Side-chain changes in a minibinder for an Ohtaekwangia helicase associated domain-containing protein

The target is a helicase associated domain-containing protein from Ohtaekwangia sp., possibly a single domain of it.

Target sequence: QLLTKIGLNLSFSFQNVWTEKFQELVTFKKKFGHLQIPTTTTEYRPLHTWAKHQREAYHAGSISKDRYDLLDGIGFNWNPPTGRRKLKK

Starting minibinder: EEEEEEDEDSEEERRAVRFLKRMMRQLEEFKQEIKREAARSGGGGDEEVREAIKLLRRLAEEFREQFRDFLDEYPDNPELRDLFELFLKIFEN

All structures described here are computed rather than measured, as is every judgement of whether a swap strengthens, weakens or preserves binding.

For the E8L/L59N variant, the interface with the target is predicted to bind better. Binder position 8 lies in a loop and makes no lasting contact with either side chain. Position 59 lies in the binder's second helix, where leucine rests against target L10, S11 and F14. Asparagine keeps the contacts with L10 and F14, while its amide forms hydrogen bonds to the target backbone at G7 and S11 and to the S11 side chain. Nearby, binder I34 now meets target L3, and binder L55 meets target T4. The new hydrogen bonds are the likelier source of the gain, although the swaps are not separated. Both are carried forward, and this design becomes the current lead.

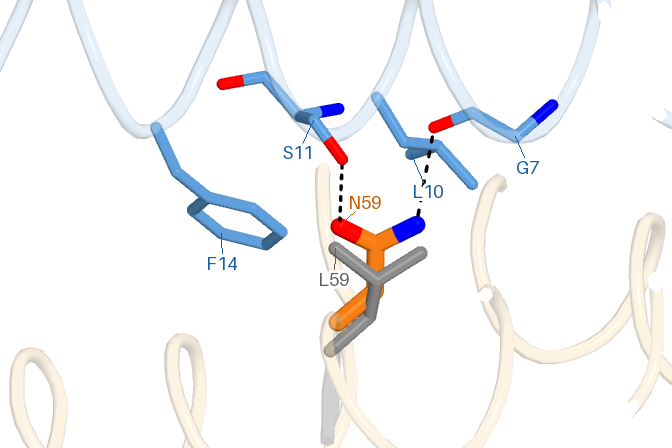
L59N beside target G7, L10, S11 and F14, with the old side chain in gray, the new one in orange and target residues in blue. These views use one predicted model apiece and draw its polar contacts as dashes; the text goes by what most predictions agree on, which may be fewer bonds.

Here E73L is examined. Predicted binding to the target is greatly diminished by it. In the current lead, E73 of the second helix lies against target P46. Leucine removes its charge, and the variant cannot be placed reliably on the target. Since leucine could in principle also pack against a proline, the old contact does not explain the loss. The swap is set aside.

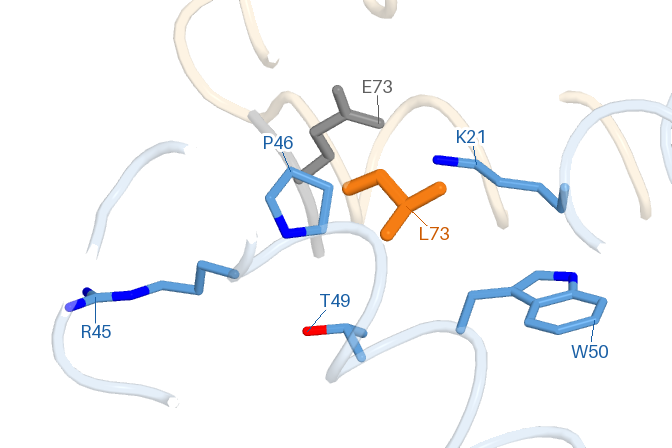
E73L with target K21, R45, P46, T49 and W50.

Summary for E62I/D69Y: a large predicted setback. Both positions are in the second helix, where binder E62 lies against target F14 and forms a salt bridge with target R67, and binder D69 touches and hydrogen bonds to target H53. Isoleucine cannot form that salt bridge, and tyrosine is much bulkier than aspartate. No dependable model of the complex emerges, and this design alone cannot show which swap is responsible. The current lead stands.

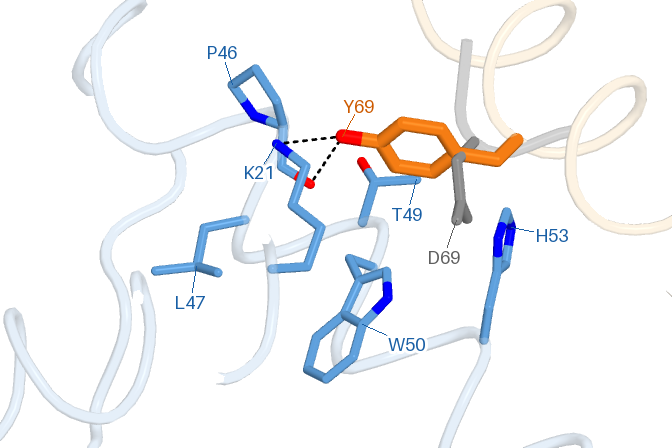
D69Y with target K21, P46, L47, T49, W50 and H53.

Q26F seems, by computation, to diminish affinity sharply. Q26, in the binder's first helix, rests against target L10. An aromatic ring might appear a natural partner for a leucine, yet the variant has no well-defined binding position. One possibility is that the site accommodates a slender, flexible side chain more easily than a rigid ring. Glutamine is retained.

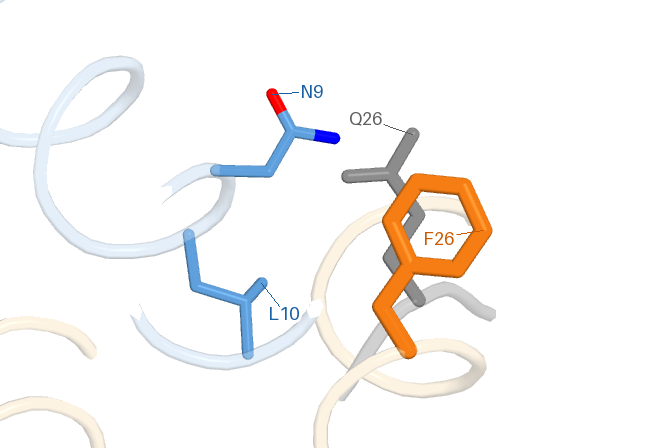
Q26F beside target N9 and L10.

The L55I variant is expected to bind about as well as the current lead. Binder L55, in the second helix, covers target T4 and G7, and isoleucine covers the same residues, although binder N59 loses its contact with target L10. Glycine leaves a shallow patch on the target helix, which either aliphatic isomer can apparently occupy. With no advantage gained, the swap is not adopted.

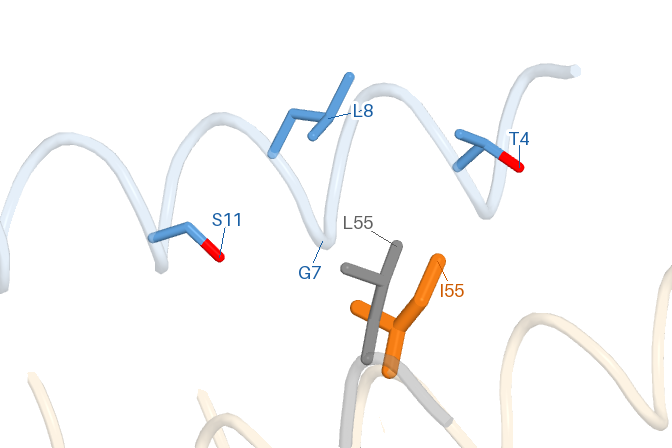
L55I with target T4, G7, L8 and S11.

The next design carries D69H/D72Q, and computed binding is greatly diminished. In the current lead, both of these second-helix aspartates hydrogen bond to target H53. Histidine and glutamine can also form hydrogen bonds, but they differ from aspartate in reach and lack its negative charge. Disturbing both partners of H53 together may be too costly, though the model is too uncertain to show new contacts or to apportion the loss. Neither swap is kept.

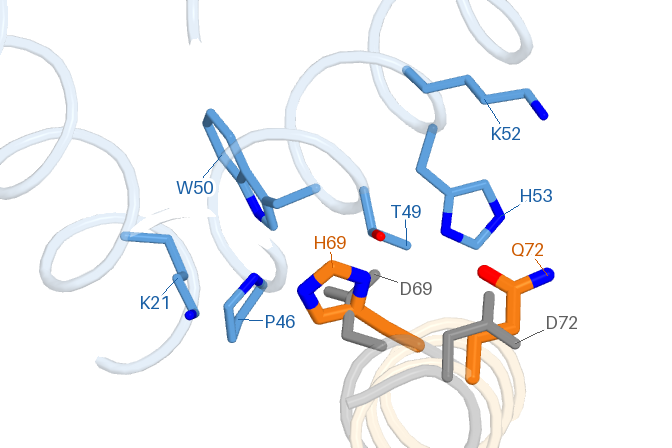
D69H/D72Q with target K21, P46, T49, W50, K52 and H53.

N59H amounts to a major predicted setback. Binder N59 fits against target L10 and F14 while hydrogen bonding to G7 and S11. Histidine is also polar, but its ring is larger and holds its donor and acceptor atoms in different places. The variant finds no convincing position on the target, which suggests that this site depends on the size and geometry of the amide as well as on polarity. N59 stays.

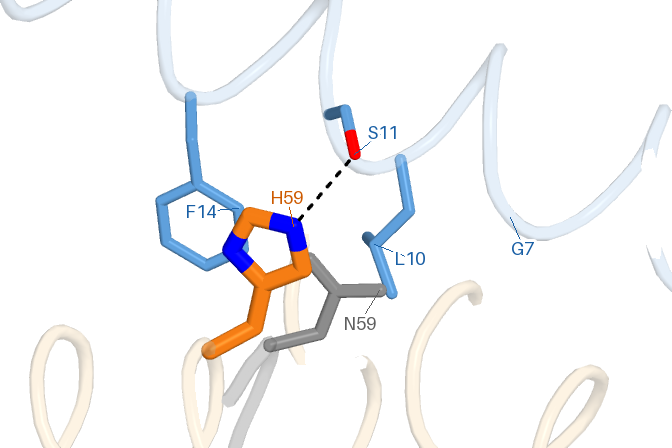
N59H among target G7, L10, S11 and F14.

R68W/D72K appears to lower predicted affinity steeply. Binder R68, in the second helix, forms a salt bridge with target E56, and it both touches and hydrogen bonds to target H53, which is also the partner of binder D72. Tryptophan forfeits the salt bridge, while lysine reverses the charge at position 72, near target K52. Either change could account for the absence of a trustworthy complex, and the current lead is unchanged.

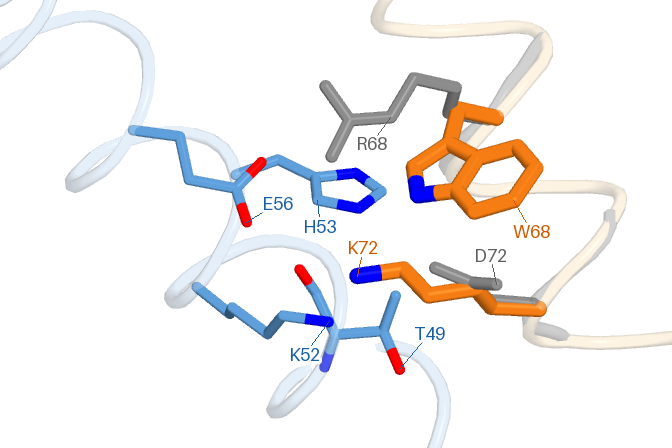
R68W/D72K, laid onto the earlier design's pose, with target T49, K52, H53 and E56.

With P75E, the modelled interface binds far worse. Binder P75 sits in a loop after the second helix and has no persistent contact with the target, and the variant's placement is uncertain, so contacts offer no explanation. Proline restricts the backbone and may help to shape the end of the helix, but that is conjecture. The proline remains.

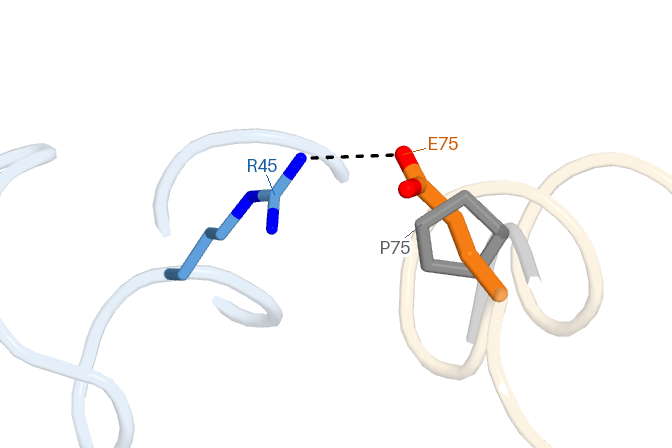
P75E with target R45.

When L55I/N59L is examined, predicted binding is diminished. The design alters the side chain over target T4 and G7 and restores the original leucine at binder position 59, which cannot make the side-chain hydrogen bonds to target G7 and S11. No reliable bound structure is obtained. Because L55I alone is roughly neutral, the loss of asparagine is the probable cause, in agreement with the first design. Neither swap is carried forward.

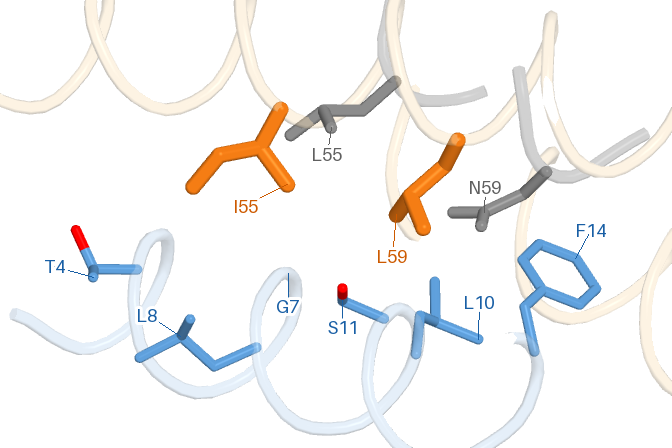
L55I/N59L with target T4, G7, L8, L10, S11 and F14.

Summary for Q26R/E62P: a severe setback in the predictions. Arginine brings a positive charge to the site where binder Q26 meets the nonpolar target L10. Proline removes the salt bridge from binder E62 to target R67, and it is also likely to distort the second helix beside target F14. The complex is not modelled with any certainty, and the two effects cannot be disentangled. The current lead is retained.

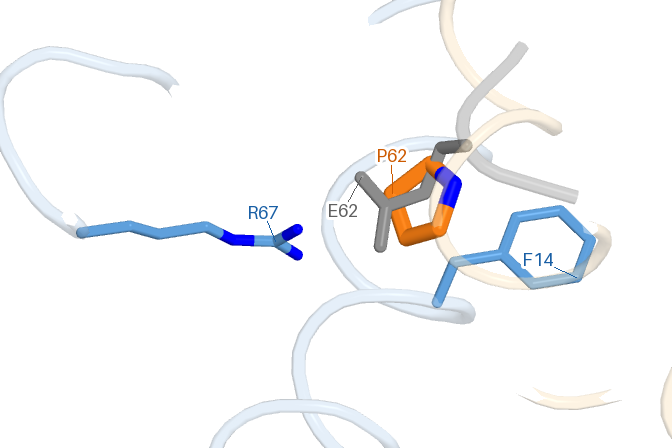
E62P beside target F14 and R67.

E5S seems to leave computed affinity essentially intact. Position 5 lies in the loop at the binder's N-terminus, and neither glutamate nor serine engages the target consistently, which probably explains the indifference. The contact between binder I34 and target L3 disappears without evident cost. The swap is not taken up.

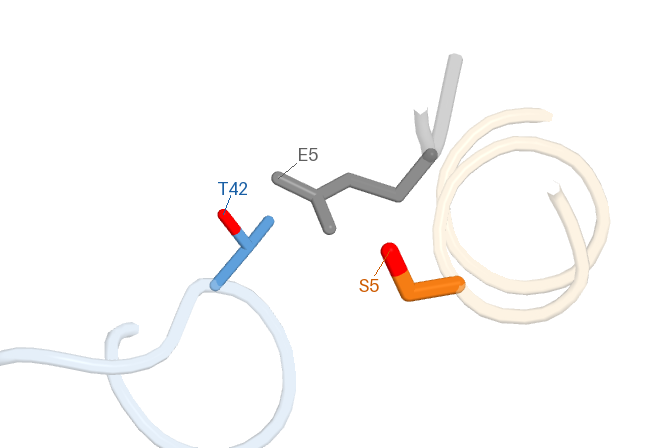
E5S with target T42, the old binder being laid onto the new pose.

For the variant with D69Y alone, the interface is predicted to bind far better. Aspartate at this position engages only target H53. Tyrosine gives up the hydrogen bond to H53 but still touches it, spreads its ring against target T49 and W50, and hydrogen bonds to the backbone of target P46. Its neighbours gain as well: binder D72 forms a salt bridge with target K52, and binder E73 forms one with target R45 and a hydrogen bond to T49. Binder Q66 loses its hydrogen bond to the target F14 backbone and its contact with V17.

Tyrosine probably suits this site because it combines a broad packing surface with a polar tip that can reach the backbone. The result also implicates E62I in the earlier loss with E62I/D69Y, which was built on the same lead. The D69Y design becomes the current lead.

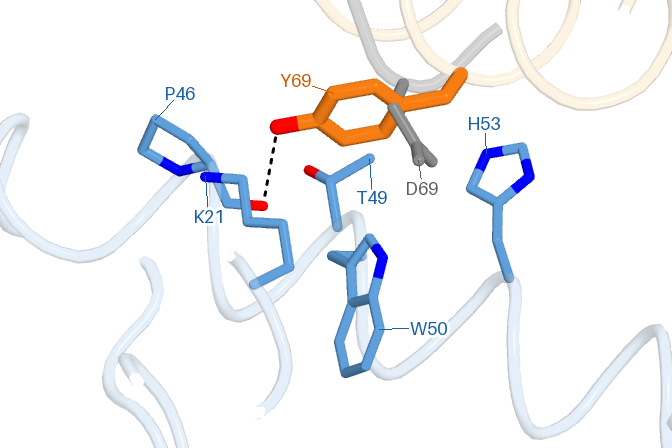
D69Y with target K21, P46, T49, W50 and H53.

Here the swaps are F30Y/D72T, and expected binding is greatly diminished. F30, in the binder's first helix, nestles among target L3, I6, G7 and L10, a nonpolar setting in which an added hydroxyl may lack room or a partner. Binder D72 now touches target T49, pairs with K52 and hydrogen bonds to H53, and threonine cannot maintain the charge pair. The variant yields no credible complex, so either swap or both may be responsible. Neither is kept.

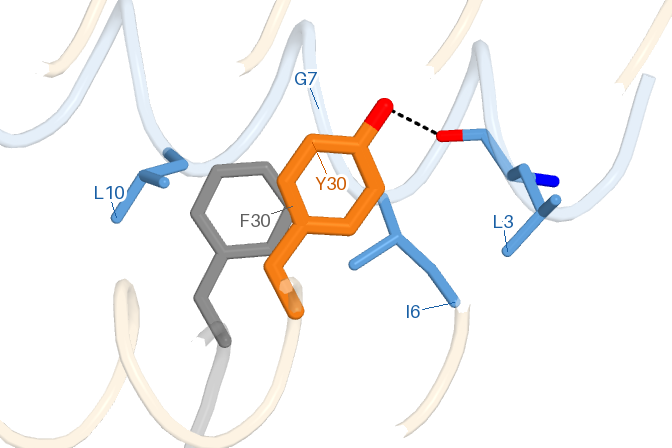
F30Y among target L3, I6, G7 and L10.

D46S/E73L registers as a predicted improvement. Binder position 46, in a loop, has no stable contact before or after the swap. At position 73, leucine surrenders the salt bridge to target R45 and the interactions with target T49, and lies instead against R45 and P46. The proline ring and the aliphatic part of arginine offer it a plausible nonpolar surface. The contrast with the earlier E73L design may mean that Y69 positions this end of the helix to suit leucine, but a contribution from D46S cannot be excluded. Both swaps enter the current lead.

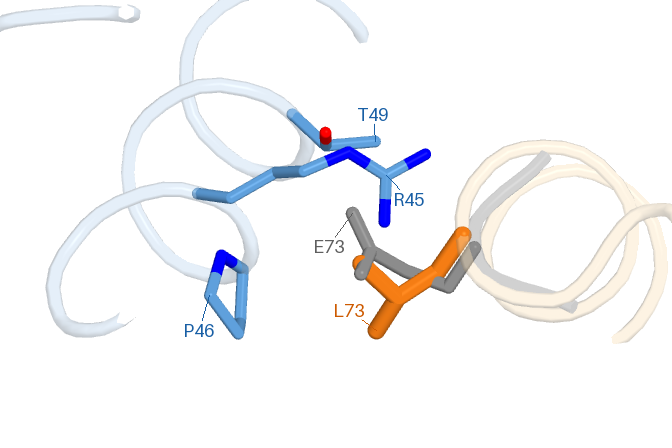
E73L beside target R45, P46 and T49.

F63L seems to enhance modelled affinity. Phenylalanine and leucine at this second-helix position both contact target F14, so the contacts themselves do not account for the gain. The smaller side chain may fit more comfortably against a ring that binder M23, N59 and E62 also surround. The swap is kept.

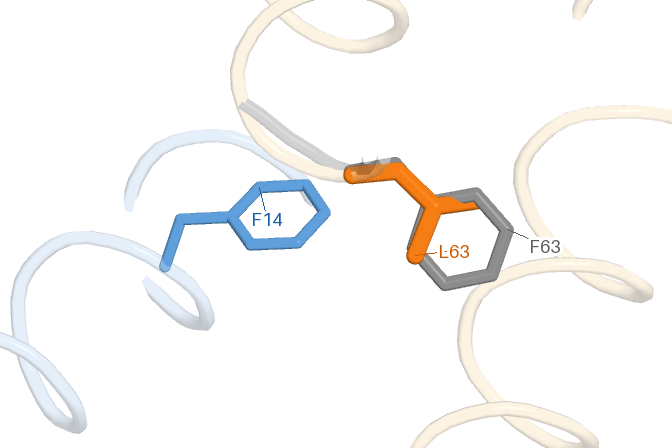
F63L beside target F14.

The best design overall therefore carries E8L/D46S/L59N/F63L/D69Y/E73L. It is predicted to bind far better than the starting minibinder, and its interface is modelled with confidence.

Final sequence: EEEEEEDLDSEEERRAVRFLKRMMRQLEEFKQEIKREAARSGGGGSEEVREAIKLLRRNAEELREQFRYFLDLYPDNPELRDLFELFLKIFEN

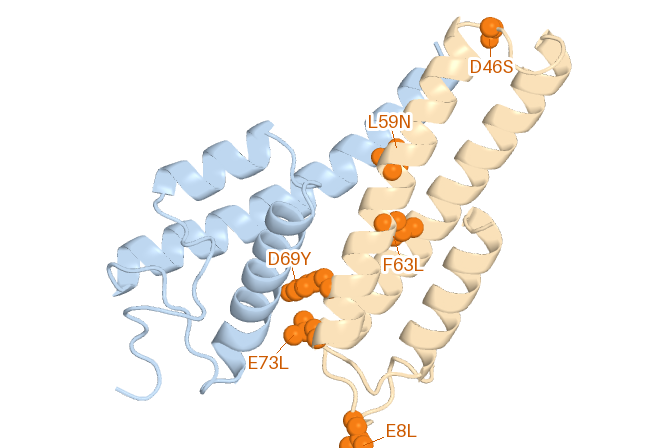
The whole final complex, with the target in pale blue, the binder in pale orange and side chains that differ from the start as orange spheres.

The predictions favor a binder that covers two regions of this target. Along the target helix bearing L3, G7, L10 and F14, they favor mostly nonpolar packing: binder F30 among L3, I6, G7 and L10, leucine or isoleucine at 55 over T4 and G7, and leucine in preference to phenylalanine at 63 against F14. Within this surface, position 59 fares best as asparagine, whose small amide bonds to target G7 and S11. Glutamine is the best residue tried at 26, and E62 appears worth preserving for its salt bridge to target R67.

Across the target region from R45 to E56, the predictions favor tyrosine at 69, packed against T49 and W50 and bonded to the P46 backbone. It is flanked by complementary charges, binder R68 facing target E56 and binder D72 facing K52 and H53, although these positions are changed only in paired swaps. Leucine at 73 is supported only in the company of binder Y69 and S46. The changes to avoid are a ring at 26, histidine or leucine at 59, loss of the glutamate at 62 and replacement of P75 by glutamate, with caution also warranted over a hydroxyl at 30 or removal of the charges at 68 and 72.